The target is a methyltransferase domain-containing protein from the Terrabacteria group: MHAERGEDSRMTRWQGTDAPRGDDYDARWRSLAASGQNVHGEADLVESLLREYGGSRVLDAGCGTGRVAIELARRGFSTVGVDADPGMLAGAREKAPDLPWLEADLAGLDGHLDELFDLVLLAGNVMIFVAPHTEPTVLRQLSARLMPGGLLLAGFQIKPDRVSLADYDEYAQSAGLQAVARWATWDRAPYEGGAYAVSLHRRTDQAVSAHSSSQAKLRR

The starting binder is a nanobody, numbered sequentially like the target: QVQLVESGGGLVQAGGSLRLSCAASERTFRRYGMGWFRQAPGKEREFVAAINSGGDSTDYADSVKGRFTISRDNNKNTISLQMNSLKPEDTAVYYCAAGRFLDGRFSERFVEHWGQGTQVTVSS

Structure prediction before any mutation:
Amino acid sequence: MHAERGEDSRMTRWQGTDAPRGDDYDARWRSLAASGQNVHGEADLVESLLREYGGSRVLDAGCGTGRVAIELARRGFSTVGVDADPGMLAGAREKAPDLPWLEADLAGLDGHLDELFDLVLLAGNVMIFVAPHTEPTVLRQLSARLMPGGLLLAGFQIKPDRVSLADYDEYAQSAGLQAVARWATWDRAPYEGGAYAVSLHRRTDQAVSAHSSSQAKLRR
Amino acid sequence: QVQLVESGGGLVQAGGSLRLSCAASERTFRRYGMGWFRQAPGKEREFVAAINSGGDSTDYADSVKGRFTISRDNNKNTISLQMNSLKPEDTAVYYCAAGRFLDGRFSERFVEHWGQGTQVTVSS
Repeated sequence: MHAERGEDSRMTRWQGTDAPRGDDYDARWRSLAASGQNVHGEADLVESLLREYGGSRVLDAGCGTGRVAIELARRGFSTVGVDADPGMLAGAREKAPDLPWLEADLAGLDGHLDELFDLVLLAGNVMIFVAPHTEPTVLRQLSARLMPGGLLLAGFQIKPDRVSLADYDEYAQSAGLQAVARWATWDRAPYEGGAYAVSLHRRTDQAVSAHSSSQAKLRR
Repeated sequence: QVQLVESGGGLVQAGGSLRLSCAASERTFRRYGMGWFRQAPGKEREFVAAINSGGDSTDYADSVKGRFTISRDNNKNTISLQMNSLKPEDTAVYYCAAGRFLDGRFSERFVEHWGQGTQVTVSS
């Protein structure tokens, strides 16, 4: 017997304590598509980066119902989708039953997903929906799934009560990831300190290249 | 591009041992889980053993548990299958496979690359 009544204040192992209701998440994507926005900007950028850096294997981390993973697979990339939410994955499996879908918490991938990828994608604000204080662990887990020279690509809103870009960069560096670029949009608009950022990091053998020149390319 | 080359097959008496090896390209070895399948004449190909890319998780078919051991050598980009206590029913062509090792399982459905196979014959 499971007590499900009266537990709207309970935390689950799903994404973040402030995650919007499932309907709000789907409505956001419907609204973006209805406004004529390119709903595949993430896939466009991933494809562009993989042509530049090489590779074909992608992890869609926090894949939800599979919007990006399915599009990447359609473009010929070898894609795995991972999400902690079984309801979201049920949607992904219904849409693309032949793709590999994994139910797992991004903070605990060991033993669930031990493959190496050319690019790990965090689309759809994943980093602001992880459980509080797990951001360094999530980045360590994801870095461990990258080939040397592999890419971590993440887009998320900048909010006062969520991970900052400074903390994100620090956690990424501690996980062996070096900052490469930062944009305001998925089509590489320059980042000028706004409320949304798309950040690119690269796994390297050397923890400190400290090249402000890479950071300078992100500035006007 | 991706090449998997098996070796070590041959003729062995029942109760004996044999060690198979599979050489993989550097790209394949570091990117994939690896495994062994086998196919006897007139039968469907079946799973034998697999090991994840990190080498710390393995899976075995029930028919070979306790007799076969899969391992990997990061210095040589190879995986191996030590086969002990061999039986005539182990006679088959053994195939090296590269694919996805998810949640402790290595599914033939997600095999992306196959080797050419090596014959193992166990005589009574």

All structures and effects on binding here come from computation, not experiment.

What does S57R/R100D do to the starting binder? Predicted affinity rises sharply. In CDR3, R100 formed a salt bridge with target E115 but sat near the like-charged target R57, with which D100 now pairs. In CDR2, the binder's new R57 hydrogen-bonds to the backbone of target G111, where serine had no steady contact. Either mutation could be responsible, and this design becomes the template.

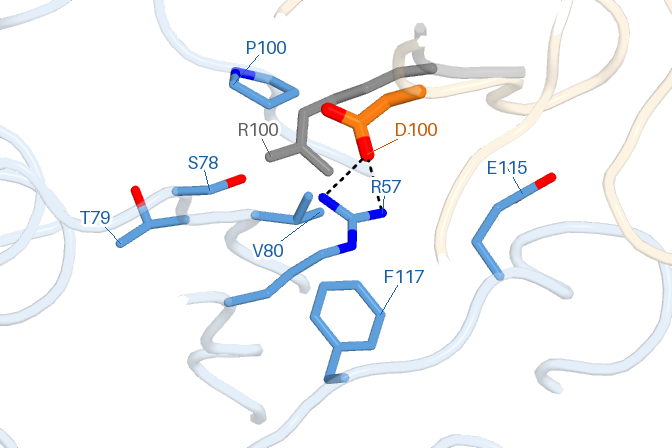
R100D near target R57, V80 and E115, with the old side chain gray, the new one orange and target residues blue. Each close-up shows one of several predicted models, with close polar atoms joined by dashes; some don't hold up in repeat predictions, and the text doesn't count them.

What if those positions change again, with R57K/D100L? Computed binding is essentially unchanged. K57 only grazes the target, while L100 trades the salt bridge for contact with target V80 and P100. Nonpolar contact may compensate for lost polar bonds. The template stays.

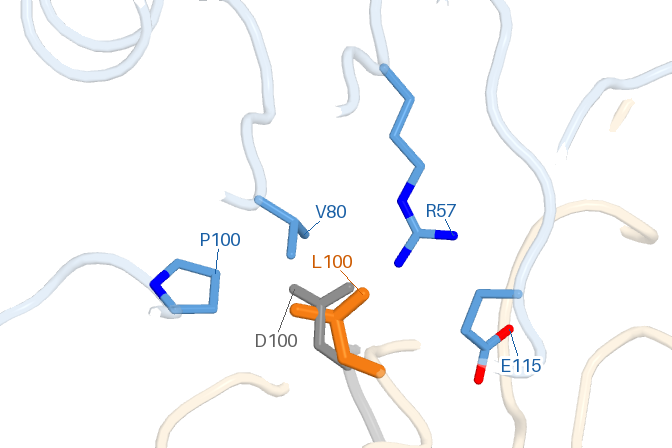
D100L near target R57, V80, P100 and E115.

How does the template respond to R30L/D103S? Predicted affinity falls steeply. R30 in CDR1 rested against target M147, and D103 in CDR3 hydrogen-bonded to target H112. Serine may be too short to replace aspartate, but the design cannot be placed reliably, so its contacts are unknown.

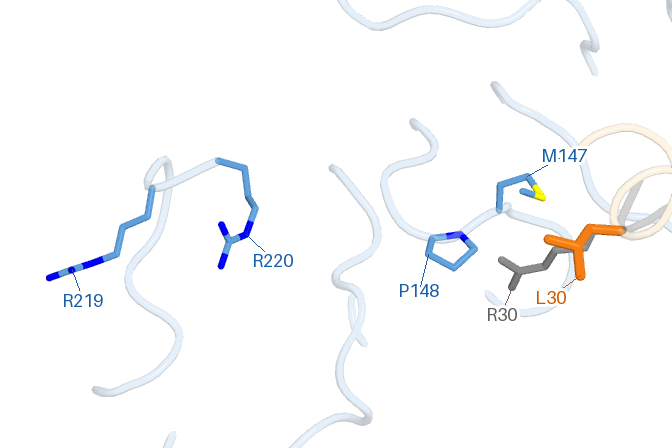
R30L near target M147 and P148.

What about E26Q/F101R, in CDR1 and CDR3? Computed binding goes far down. Binder E26 had no steady contact, and F101 only brushed target H112 and E115. Those contacts do not explain the loss, and the new complex is too uncertain to read.

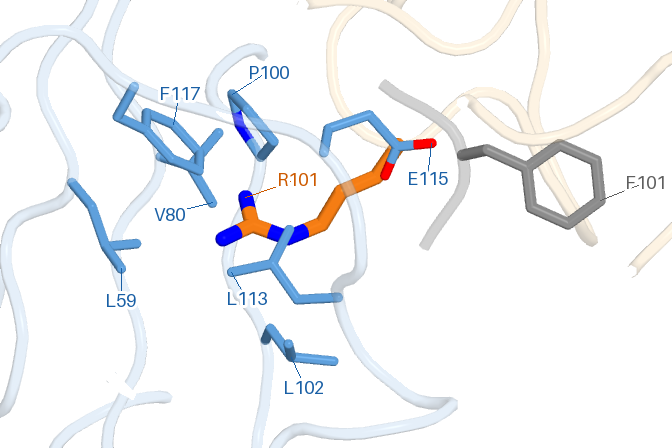
F101R, laid onto the template's pose, near target L102, L113 and E115.

Suppose the same loops take G33E/F101W? Predicted affinity is much lower, again without a dependable structure. Binder G33 and F101 both lay at the edge of target E115, so added bulk might crowd it, and a glutamate might repel it.

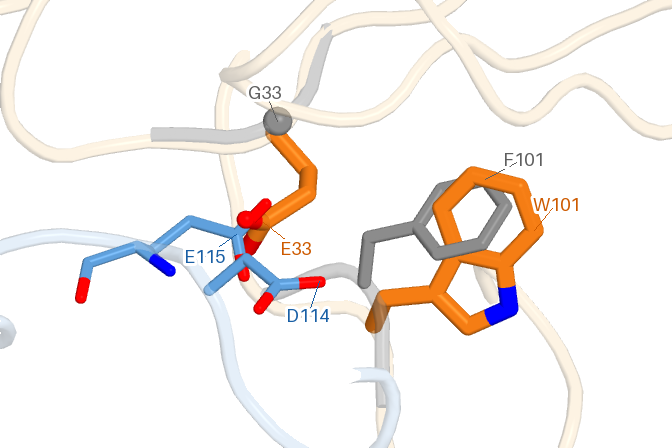
G33E/F101W, laid onto the template's pose, near target D114 and E115.

What happens with R30Y/F101A? Computed binding goes down sharply. Tyrosine replaces the arginine touching target M147, and alanine removes the ring beside target H112 and E115. With no trustworthy placement, neither can be singled out.

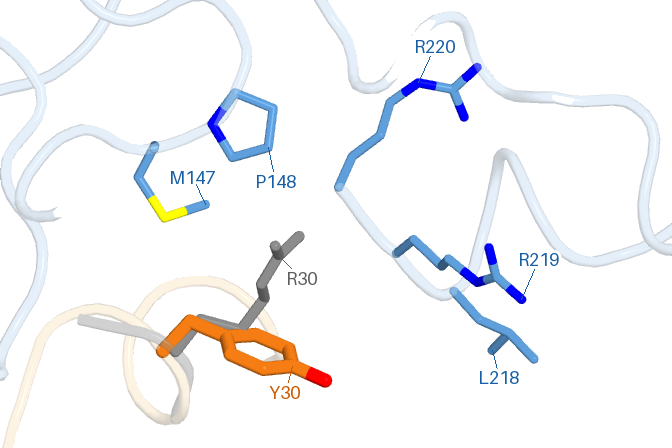
R30Y, laid onto the template's pose, near target M147 and P148.

How does L102K/F110I play out in CDR3? Predicted affinity falls a long way. Binder L102 and F110 both lay against target P100, and F110 also covered D98 and L99. A charge and a smaller side chain may suit this largely nonpolar patch poorly, though the new structure is unreliable.

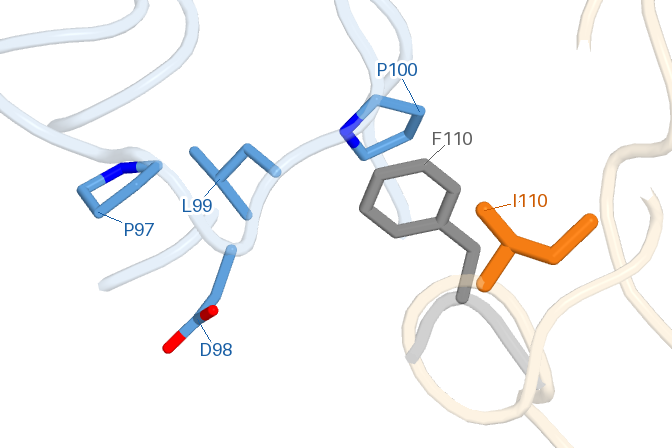
F110I, laid onto the template's pose, near target D98, L99 and P100.

And the conservative pair F101Y/F110L? Predicted affinity is lower. Y101 skims target H112 and E115 as phenylalanine did, while L110 keeps target P100 but loses D98 and L99. That reduced coverage is the likelier cause.

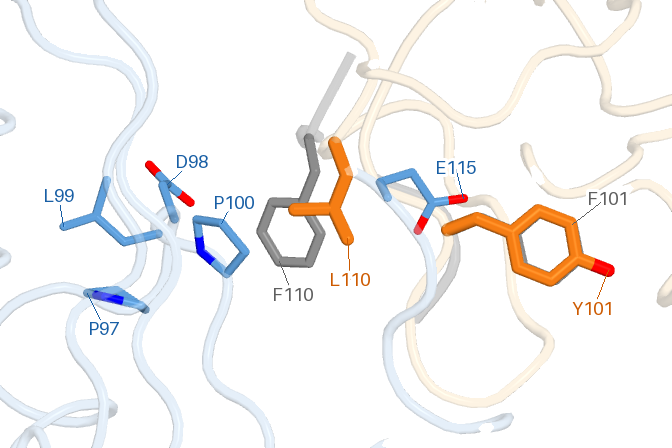
F101Y/F110L near target D98, L99, P100 and E115.

What comes of R27L/L102W? Computed binding goes down heavily. W102 reaches beyond target P100 to V80, W101 and L102, while L27 loses the arginine's faint contacts with target G55, S56 and D118. Binder D100 also ends up near the like-charged target E115. These contacts do not clearly explain so large a loss.

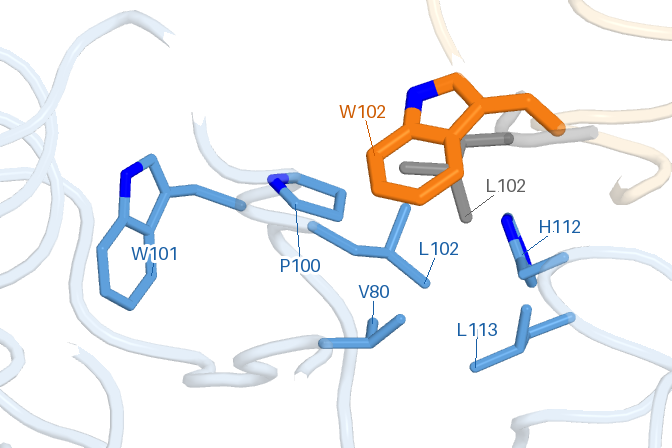
L102W near target V80, P100, W101 and L102.

What if leucines enter CDR1 and CDR3, as R31L/D103L? Predicted affinity is far lower. L31 still touches target R57 and M147 but cannot form arginine's salt bridge with D118. L103 keeps only the backbone bond to target H112. The binder shifts, and its N52 and S53 lose their hydrogen bonds to target D114, suggesting that the replaced polar side chains helped position it.

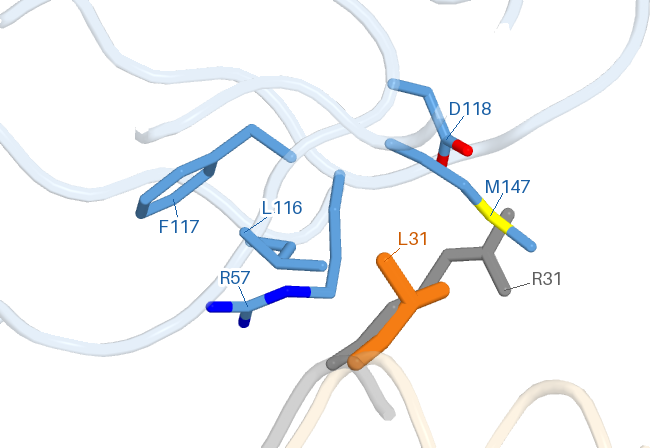
R31L near target R57, D118 and M147.

Where does G33D/N52G lead? Predicted affinity falls substantially. G52 lacks asparagine's hydrogen bond to target D114, and the binder docks differently, with position 33 leaving target E115 to form a salt bridge with target R57. As with G33E, an acid may be unwelcome beside E115.

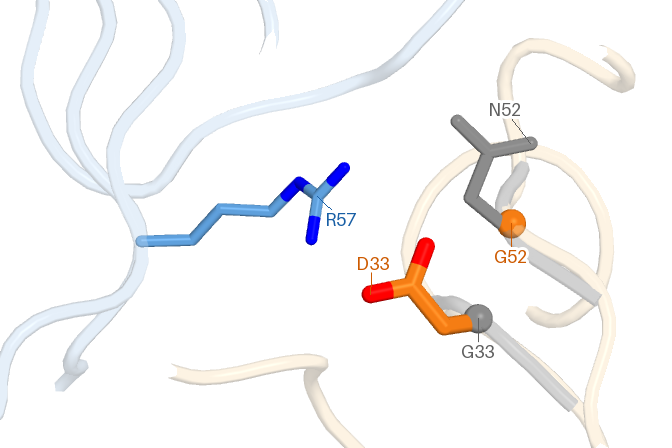
G33D/N52G near target R57, with the old binder laid onto the new pose.

How does Y32R/F110W compare with the template? Computed binding goes down. Tyrosine lay against target R57, and R32 keeps that contact but brings a like charge. W110, like L110, holds target P100 while losing D98 and L99, so this spot may favor phenylalanine's particular shape.

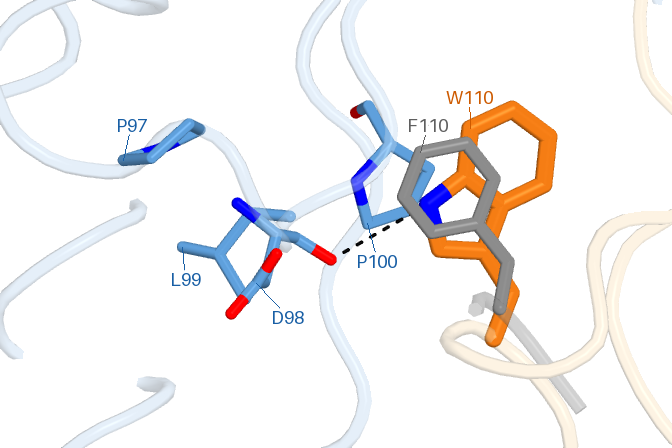
F110W near target D98, L99 and P100.

What is the effect of F101M/D103N? Predicted affinity rises. The backbone of M101 hydrogen-bonds to target E115, which F101 only grazed, and N103 preserves aspartate's bonds to target H112. Binder R57 also gains a salt bridge with target D114, although D100 now sits near target E115. Flexible methionine and neutral asparagine may help the loop settle beside this acidic stretch. This design becomes the template.

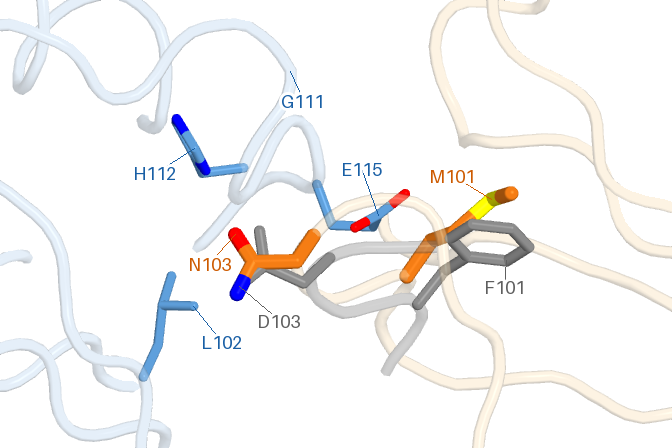
F101M/D103N near target H112 and E115.

What does Y32E/R109H do to this template? Predicted affinity is lower. E32 touches target R57, as tyrosine did, without forming a salt bridge. H109 merely rests against target D98, giving up arginine's salt bridge there and its hydrogen bond to the P97 backbone. Binder F110 also loses target D98 and L99, so a looser hold on that loop may be the cost.

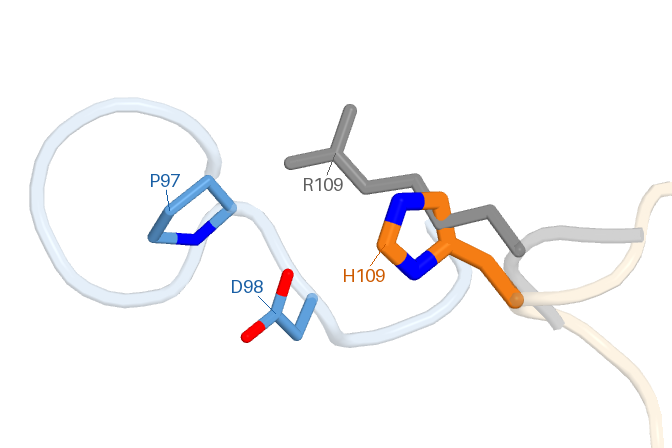
R109H near target P97 and D98.

What about N52S/G54S in CDR2? Computed binding goes up. S52 gives up asparagine's hydrogen bond to target D114, but S54 supplies one where glycine had no steady contact. Binder D56 no longer sits close to that like charge, which may help, though binder R57 loses its salt bridge there. Both mutations are kept.

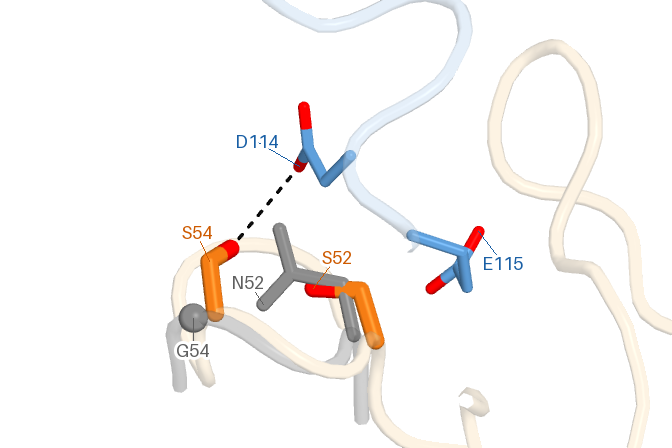
N52S/G54S near target D114 and E115.

That design is the best overall, combining N52S/G54S/S57R/R100D/F101M/D103N, with a confidently modelled interface and far higher predicted affinity than the start: QVQLVESGGGLVQAGGSLRLSCAASERTFRRYGMGWFRQAPGKEREFVAAISSSGDRTDYADSVKGRFTISRDNNKNTISLQMNSLKPEDTAVYYCAAGDMLNGRFSERFVEHWGQGTQVTVSS

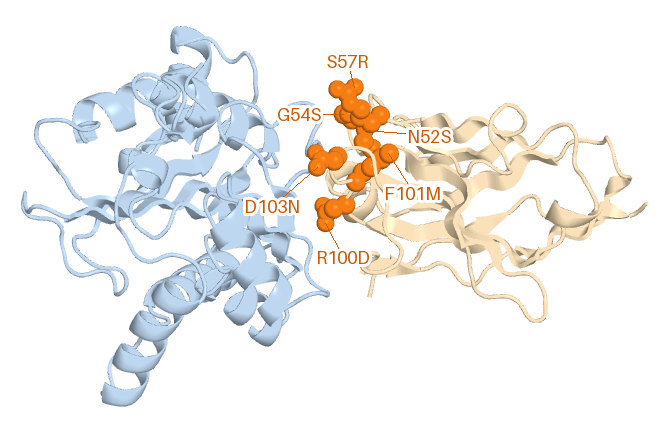
The final complex, with the target pale blue, the binder pale orange and side chains that differ from the start as orange spheres.

What, then, does this target want? Since the mutations came in pairs, each preference is an inference. Around target H112, D114 and E115, the predictions favor neutral hydrogen-bonding partners: serines at binder positions 53 and 54, asparagine at 103, and the backbones of G33 and M101. Near target R57, they favor tyrosine at 32 and aspartate, or possibly leucine, at 100. Binder R31 supplies a positive charge for target D118 and joins R30 against M147. The target's D98 to P100 loop is best matched by binder L102 and F110, with R109 alongside.

The predictions argue against positive charges facing target R57, acids at binder position 33, and replacing F110 with a smaller or larger side chain. They also discourage trading the polar side chains at 31 and 103 for leucine, even where it still touches the target.